# A nanobody against a Nudix hydrolase domain-containing protein

The chemical problem at this site is one of mixed character. The target, a Nudix hydrolase domain-containing protein, presents aromatic and aliphatic side chains among arginines, so a nanobody must cover greasy surface while accommodating charges that are costly to strip of water. All structures and outcomes described here are computed, not measured.

Target sequence: MKAHKDKALVYCVEAGRLLVFRHVDYSFEEVGIQVPGGSVRSGETPEAAALRELCEETGHDTFVIERELGSDTYDITPYRAEIQNRHFYLARPTAPLPARWFAEEAHDGTAPPTRLEFFWIPLTQGHVLQSGQGALLGAID

Starting nanobody: QVQLVESGGGLVQAGGSLRLSCAASGSDDGFVWMGWYRQAPGKQRELVAAIIIDVITFYADSVKGRFTLSRDNAKNTVYLQMNSLKPEDTAVYYCNVADLNDYWGQGTQVTVSS

Predicted complex (target, then binder):
């Protein structure tokens, strides 16, 4: 019944702050605050997916992946009937980024783009992240 | 340099109310995080309530329905209205605001007697 998918998730960190986003058109209770990430494509490594998703979602290409932090299995029900094998990566910006900015996540169909707002939270506040996305924050040195 | 001035703490009987305020000075930037933490003796500092990017308000489960966080952007001031106070709300309350940098107040004592 439940699908199994590989996901890459990114902790982009600078000066003790974690890069996160919200969906502009949805409430905190509906979708919460998230870190960049997405599905690992066929023929793609999780690390390549992490960098690709980070760049695509933020609209910036000024990042490096520093290392893999680990993985975690997560049942994202009820949002979808899906079990995620999550691969977590530490990243940092290679150029200054704004304190907050808007971006759009394009879709491959006729649906309108998803509107995102990126911002920074204290790294120690991972408990506000949606769906257990803060699970590997403790692995950051 | 950002300075935070906290006020409104004190001693109150259980069931009473207090209003904390925190005024930020020394910056004209918009803060993406404004809120309150508390620390009871022998416990870790915990997030009580925060306004995040001026659109998301978070409350710890222990204070939902009793505490209300609000912001006056013109004064760069955040307020925590604390109603129906309980002895377990006794703690030092710290104002916390952030842009790309993280700023903390000195703390204000709240004591709720039974």
């Amino acid at each position: 019944m439940k699908a199994h998918k590989d996901k890459a998730l990114v902790y982009c960190v600078e000066a003790g702050r974690l890069l996160v986003f919200r969906h502009v058109d949805y409430s905190f209770e509906e979708v919460g605050i998230q870190v960049p990430g997405g599905s690992v494509r066929s023929g793609e490594t999780p690390e390549a997916a992490a960098l690709r998703e980070l760049c695509e979602e933020t609209g910036h290409d000024t990042f490096v992946i520093e290392r893999e932090l680990g993985s975690d299995t997560y049942d994202i029900t009820p949002y979808r009937a899906e079990i995620q094998n999550r691969h977590f990566y530490l990243a940092r910006p290679t150029a200054p980024l704004p304190a907050r900015w808007f971006a759009e996540e394009a879709h491959d169909g006729t649906a309108p783009p998803t509107r995102l707002e990126f911002f920074w939270i204290p790294l120690t506040q991972g408990h506000v992240l949606q769906s257990g996305q803060g699970a590997l924050l403790g692995a950051i040195d | 340099q950002v300075q935070l001035v906290e006020s409104g703490g004190g001693l109150v009987q259980a069931g009473g109310s207090l209003r904390l305020s925190c005024a930020a000075s020394g910056s004209d930037d918009g803060f993406v995080w404004m809120g309150w933490y508390r620390q009871a003796p022998g416990k870790q500092r915990e997030l009580v309530a925060a306004i995040i990017i001026d659109v998301i308000t978070f409350y710890a489960d222990s204070v939902k329905g009793r505490f209300t966080l609000s912001r006056d952007n013109a004064k760069n001031t955040v307020y925590l209205q604390m109603n129906s106070l309980k002895p377990e709300d006794t703690a030092v309350y710290y104002c916390n605001v952030a842009d790309l940098n993280d700023y903390w107040g000195q703390g204000t004592q709240v004591t709720v007697s039974s």

Residues are numbered sequentially along each chain, not by an antibody scheme. Every swap is in the binder, and each mutant is made from the running best, initially the starting design.

Initially, binder Trp33 lies against target Ile121, Pro122 and Gln125, and framework Tyr37 hydrogen-bonds to that glutamine. CDR2 covers target Arg22, Phe28, Ile33 and Phe119, while CDR3 reaches target Arg17 and Trp120.

## The loops facing target Phe28 and Arg17

Carrying Val32Trp, Ile56Tyr and Ala98Leu, one swap in each CDR, the binder is predicted to attach less firmly. Originally, Ile56 rests on target Phe28 and Ile33, Val32 grazes target Trp120 and its surroundings, and Ala98 grazes target Arg17. The mutant has no reliable pose. Three simultaneous enlargements may crowd the interface, but none can be singled out.

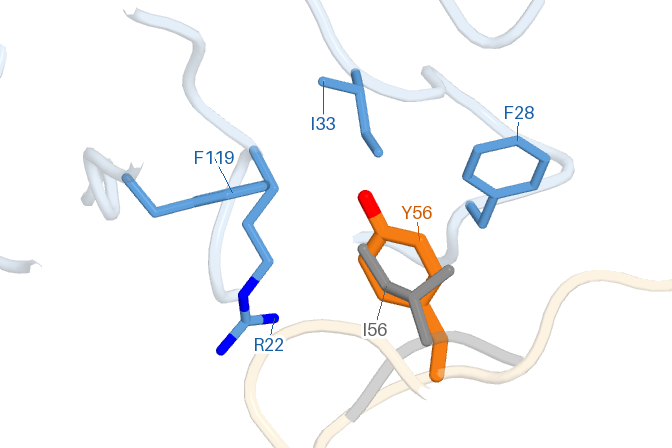
Ile56Tyr laid onto the earlier pose near target Phe28 and Ile33, with the old side chain gray, the new one orange and target residues blue. Dashes in these pictures mark polar contacts in a single prediction; the discussion ignores those that don't recur across predictions.

What Ile53Leu, Thr57Ile and Leu100Arg do to predicted binding is essentially nothing. In CDR2, Leu53 keeps target Phe119 and gains Glu117, but gives up Arg22 and a backbone hydrogen bond to target Arg100. Position 57 makes no lasting contact either way. In CDR3, the new arginine abandons target Ala99 and Trp120 for a salt bridge with Glu14 and a backbone hydrogen bond to Arg17, whose positive charge lies close. Gains and losses may cancel.

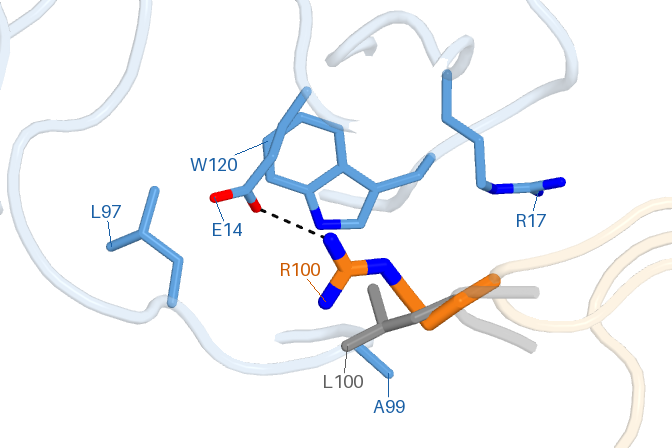
Leu100Arg with target Glu14, Arg17, Ala99 and Trp120.

When Phe58Ile and Leu100Arg are introduced, the modelled complex is tighter, and this mutant becomes the running best. Position 58 in CDR2 moves from target Val128 to the Phe28 ring, a suitable partner for an aliphatic group. Binder Arg100 leaves target Ala99 and Trp120 to lie against Arg17. Arginines can stack despite their like charges, but neither swap can claim the gain alone.

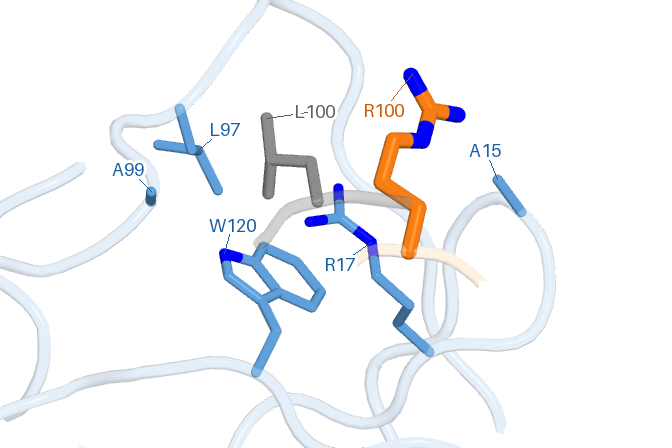
Leu100Arg with target Arg17, Ala99 and Trp120.

The Ala98Val, Asn101Tyr mutant is expected to engage the target less strongly than the running best does. Ala98 sits against target Pro122, whereas Val98 only brushes Pro122, Arg17 and Trp120. Tyr101 skims target Arg17, where asparagine had no steady partner. Looser packing may outweigh a new hydrogen bond from binder Arg100 to the backbone of target Leu97.

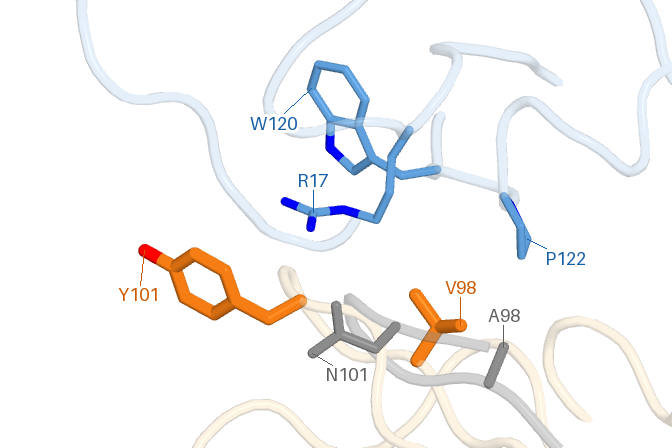
Ala98Val and Asn101Tyr with target Arg17, Trp120 and Pro122.

With Ile56Leu and Ile58Val in place, the binder matches the running best in predicted binding. Leu56 loses target Ile33 but keeps Arg22 and Phe28, and Val58 still reaches Phe28. This patch appears tolerant of modest changes in aliphatic shape.

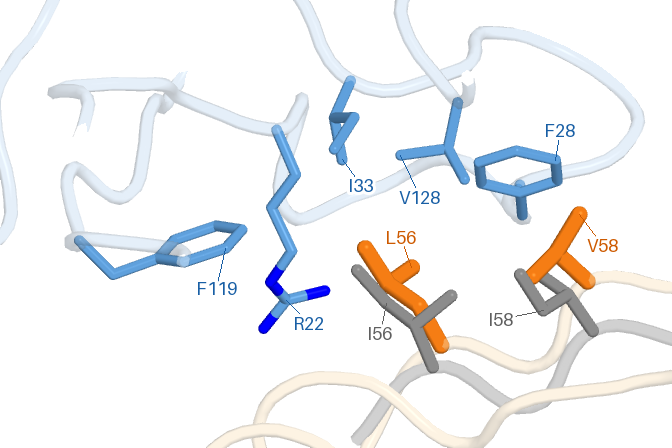
Ile56Leu and Ile58Val with target Arg22, Phe28 and Ile33.

Carrying Thr57Ile and Ile58Phe, the binder is predicted to attach with about equal firmness. Position 57 again finds no partner, the restored phenylalanine returns from target Phe28 to Val128, and binder Asp99 gains a backbone hydrogen bond to target Arg17. Since the reversal costs nothing evident, the earlier gain may owe more to binder Arg100 than to Ile58.

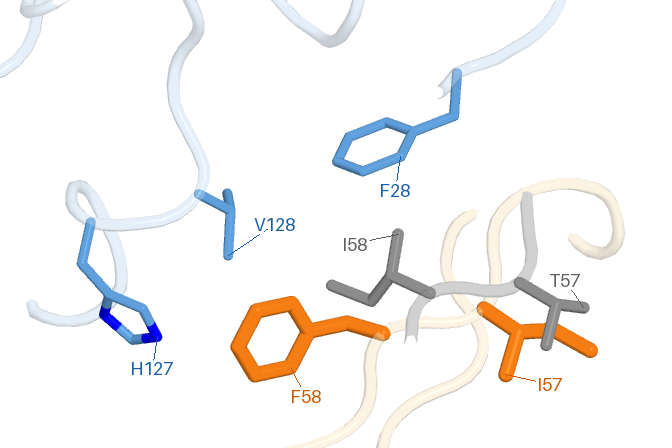
Ile58Phe and Thr57Ile with target Phe28, His127 and Val128.

## The surface from target Phe119 to Gln125

What Val32Thr, Asn96Leu and Asp102Ser do to predicted binding is improve it, and all three are carried forward. In CDR3, Leu96 replaces a hydrogen bond to target Gln125 with nonpolar contact. Ser102 gives up the bond that aspartate by now makes to target Thr124, only grazing it and Pro122. In CDR1, Thr32 skims target Trp120, where valine skimmed Phe119 too. The contacts do not readily explain the gain, though exposed hydrogen bonds are often worth little because water competes for them.

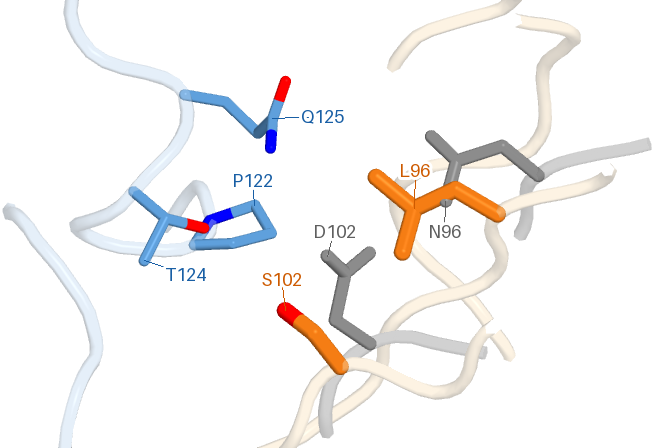
Asp102Ser and Asn96Leu with target Pro122, Thr124 and Gln125.

When Ile53Leu, Ala98Val and Ser102Leu are introduced, the computed complex is tighter, giving a new running best with a shifted pose. Leu53 holds target Phe119 and trades target Arg100, including the backbone hydrogen bond, for Arg22. Val98 extends from target Pro122 to Arg17 and Trp120, and Leu102 settles against Gly16, Arg17 and Pro122, where serine made only glancing contacts. CDR1 gains contact with target Ala99, Arg100 and Phe119, while binder positions 56 and 58 lose some of theirs.

Proline and the hydrocarbon stem of arginine both suit aliphatic partners, which plausibly contributes. Val98 appeared earlier in a mutant predicted to bind less well, so its value may depend on its neighbours and the pose.

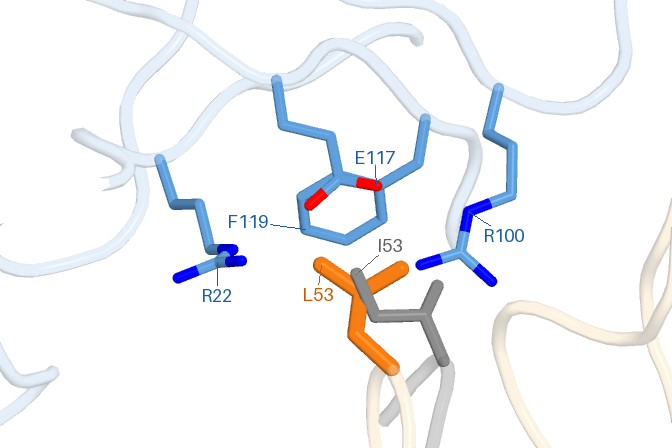
Ile53Leu with target Arg22, Arg100, Glu117 and Phe119.

## The patch around target Ile33 and Phe119

The Phe31Ile, Ile52Met, Asn101Tyr mutant is predicted to engage the target far less strongly than the running best does. Beforehand, Ile52 in CDR2 lies on target Ile33 and Phe119, Asn101 brushes target Arg17, and Phe31 in CDR1 has no steady partner. Afterwards no pose is dependable, so contacts cannot explain the loss.

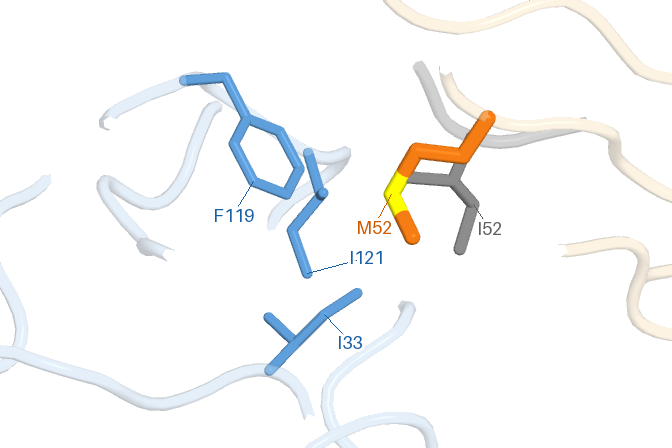
Ile52Met laid onto the earlier pose, with target Ile33, Phe119 and Ile121.

With Ile52Met, Leu96Asn and Asn101Tyr in place, the binder roughly matches the running best in the model. Methionine keeps target Ile33 and Phe119 and adds Ile121, while Asn96 loosens leucine's contact with target Pro122. Tyr101 brushes target Arg17 as asparagine did. Because Met52 and Tyr101 are tolerated here, suspicion for the preceding loss falls on Phe31Ile; the phenylalanine may support the shape of CDR1.

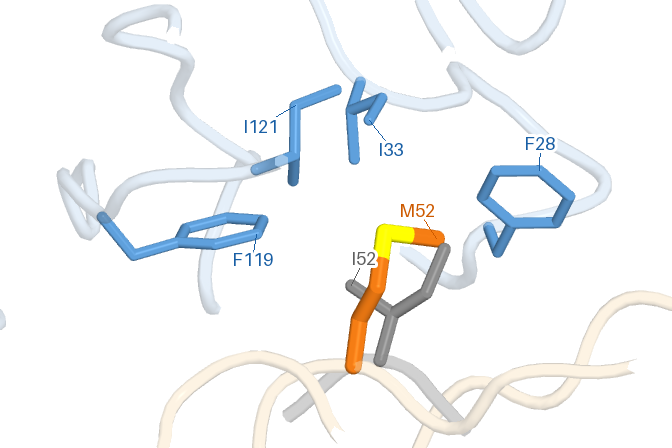
Ile52Met with target Phe28, Ile33, Phe119 and Ile121.

Carrying Leu53Tyr, Leu96Arg and Val98Tyr, the binder is expected to attach much less firmly. The swaps remove aliphatic groups from target Arg22 and Phe119 (Leu53), Pro122 (Leu96), and Arg17, Trp120 and Pro122 (Val98). No credible pose emerges. Extra bulk, or a charge beside the proline, could be responsible.

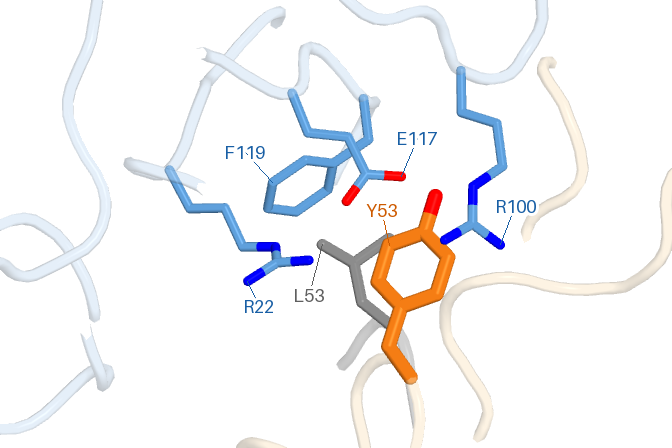
Leu53Tyr laid onto the earlier pose, with target Arg22, Glu117 and Phe119.

What Ile52Met, Val55Asp and Asn101Tyr do to predicted binding is improve it, making this mutant the running best. The flexible Met52 adds target Phe28 and Ile121 to isoleucine's contacts, and Tyr101 skims target Ala15 as well as Arg17. Position 55 has no steady contact before or after, but neighbouring binder Asp54 gains a salt bridge with target Arg100. Binder Ile58 regains target Phe28, while Val98 loses Trp120.

The mutant that combined Met52 and Tyr101 with Leu96Asn was merely level. The difference therefore seems to lie in retaining Leu96, in adding an acid to a loop that faces arginines, or in both.

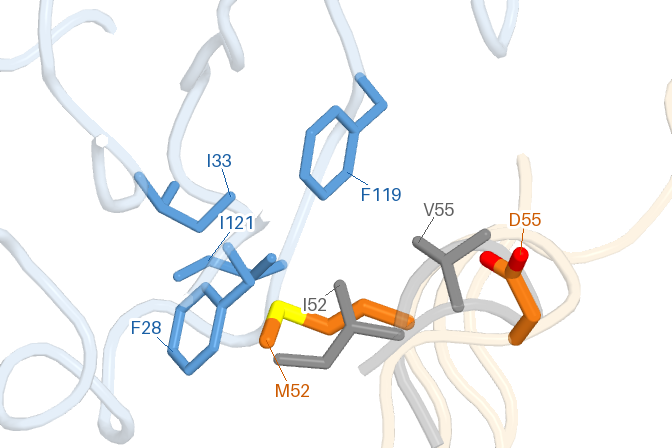
Ile52Met and Val55Asp with target Phe28, Ile33, Phe119 and Ile121.

When Asp29Tyr and Met52Tyr are introduced, the modelled complex is far weaker. Asp29 in CDR1 had rested on target Ala99, and Met52 among target Phe28, Ile33, Phe119 and Ile121. The mutant cannot be placed with confidence. A rigid ring may not fit where methionine bends, although Tyr29 could also be at fault.

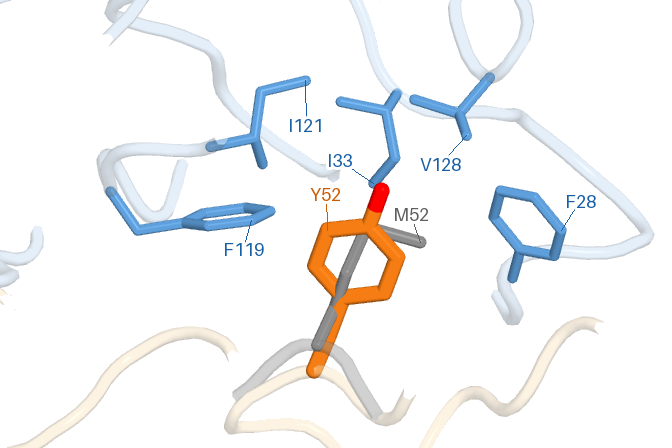
Met52Tyr laid onto the earlier pose, with target Phe28, Ile33, Phe119 and Ile121.

## The contacts around target Arg17

The Arg100Leu, Tyr101Arg, Leu102Asp mutant is predicted to engage the target far less strongly than the running best does. In the running best, binder Arg100 makes a backbone hydrogen bond to target Arg17, Tyr101 skims Ala15 and Arg17, and Leu102 covers Gly16, Arg17 and Pro122. The mutant has no trustworthy pose. Leu100 and Asp102 both occur in the starting design, so the problem may be the shifted pose they now inherit, or Arg101 near a like charge.

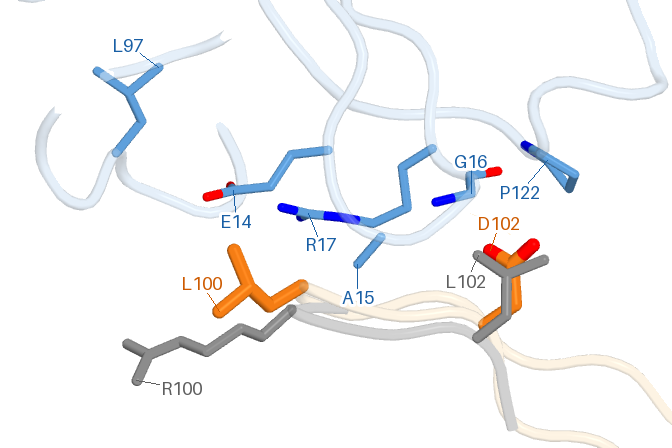
Arg100Leu and Leu102Asp laid onto the earlier pose, with target Gly16, Arg17 and Pro122.

With Gly30Arg, Met52Phe and Asp99Gln in place, the binder greatly underperforms the running best in the prediction. Gly30 had grazed target Ala99, Met52 had filled the patch by target Phe119, and Asp99 had made a backbone hydrogen bond to target Arg17. No convincing pose remains. An aromatic residue at 52 again accompanies a large loss, but replacing a glycine and making the binder more positive are also plausible causes.

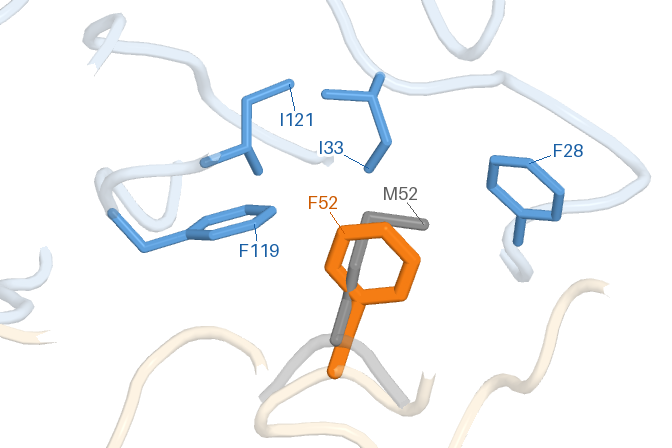
Met52Phe laid onto the earlier pose, with target Phe28, Ile33, Phe119 and Ile121.

Carrying Ile56Trp and Val98Phe, the binder is predicted to attach far less firmly. Trp56 adds target Arg22 and Ile33 to Phe28, and Phe98 adds target Trp120 and Ile121 to Arg17 and Pro122. However, binder Met52 loses target Phe119, Leu96 loses Pro122, and Asp99 loses its bond to Arg17, whose charge now lies near binder Arg100. The rings seem to win their contacts by displacing their neighbours.

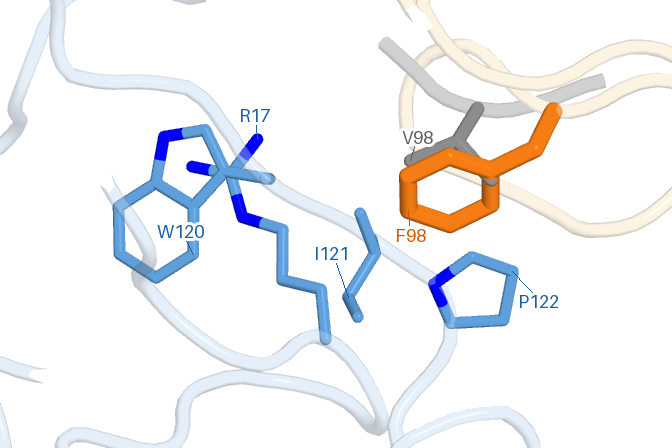
Val98Phe with target Arg17, Trp120, Ile121 and Pro122.

## The whole interface

The best design overall is the running best that follows Ile52Met, Val55Asp and Asn101Tyr. It also carries Val32Thr, Ile53Leu, Phe58Ile, Asn96Leu, Ala98Val, Leu100Arg and Ser102Leu (originally Asp102). Its modelled interface is confident, and it is predicted to bind far better than the start.

Final sequence: QVQLVESGGGLVQAGGSLRLSCAASGSDDGFTWMGWYRQAPGKQRELVAAIMLDDITIYADSVKGRFTLSRDNAKNTVYLQMNSLKPEDTAVYYCLVVDRYLYWGQGTQVTVSS

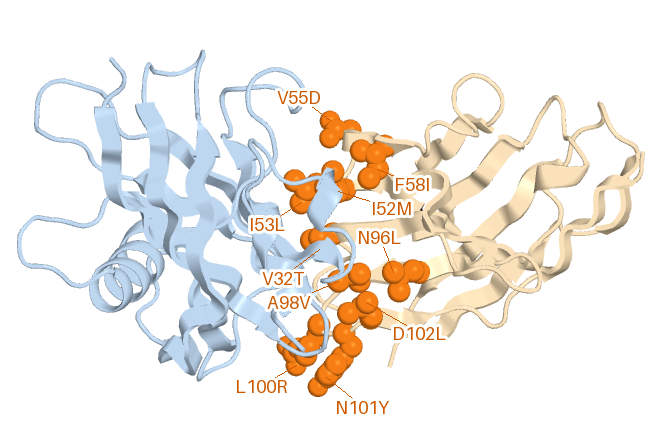
The final complex, with the target pale blue, the binder pale orange and side chains that differ from the start as orange spheres.

The predictions favor aliphatic side chains on two target surfaces. Around Phe28, Ile33 and Phe119, they favor flexible methionine at binder position 52, leucine at 53 and branched residues at 56 and 58, the last being fairly permissive. Around Pro122 and Arg17, they favor Leu96, Val98 and Leu102. Binder Trp33 and Tyr37, never varied, maintain the contact with target Gln125.

Polar contacts complete the modelled interface: binder Thr32 bonds to the backbone of target Trp120, Asp54 pairs with target Arg100, and binder Asp99 and Arg100 make backbone hydrogen bonds to target Arg17. Although no swap is tested alone, the predictions argue against replacing binder Phe31, adding charge to the packed CDR3 positions 96 and 102, or placing aromatic rings at 52, 53, 56 and 98.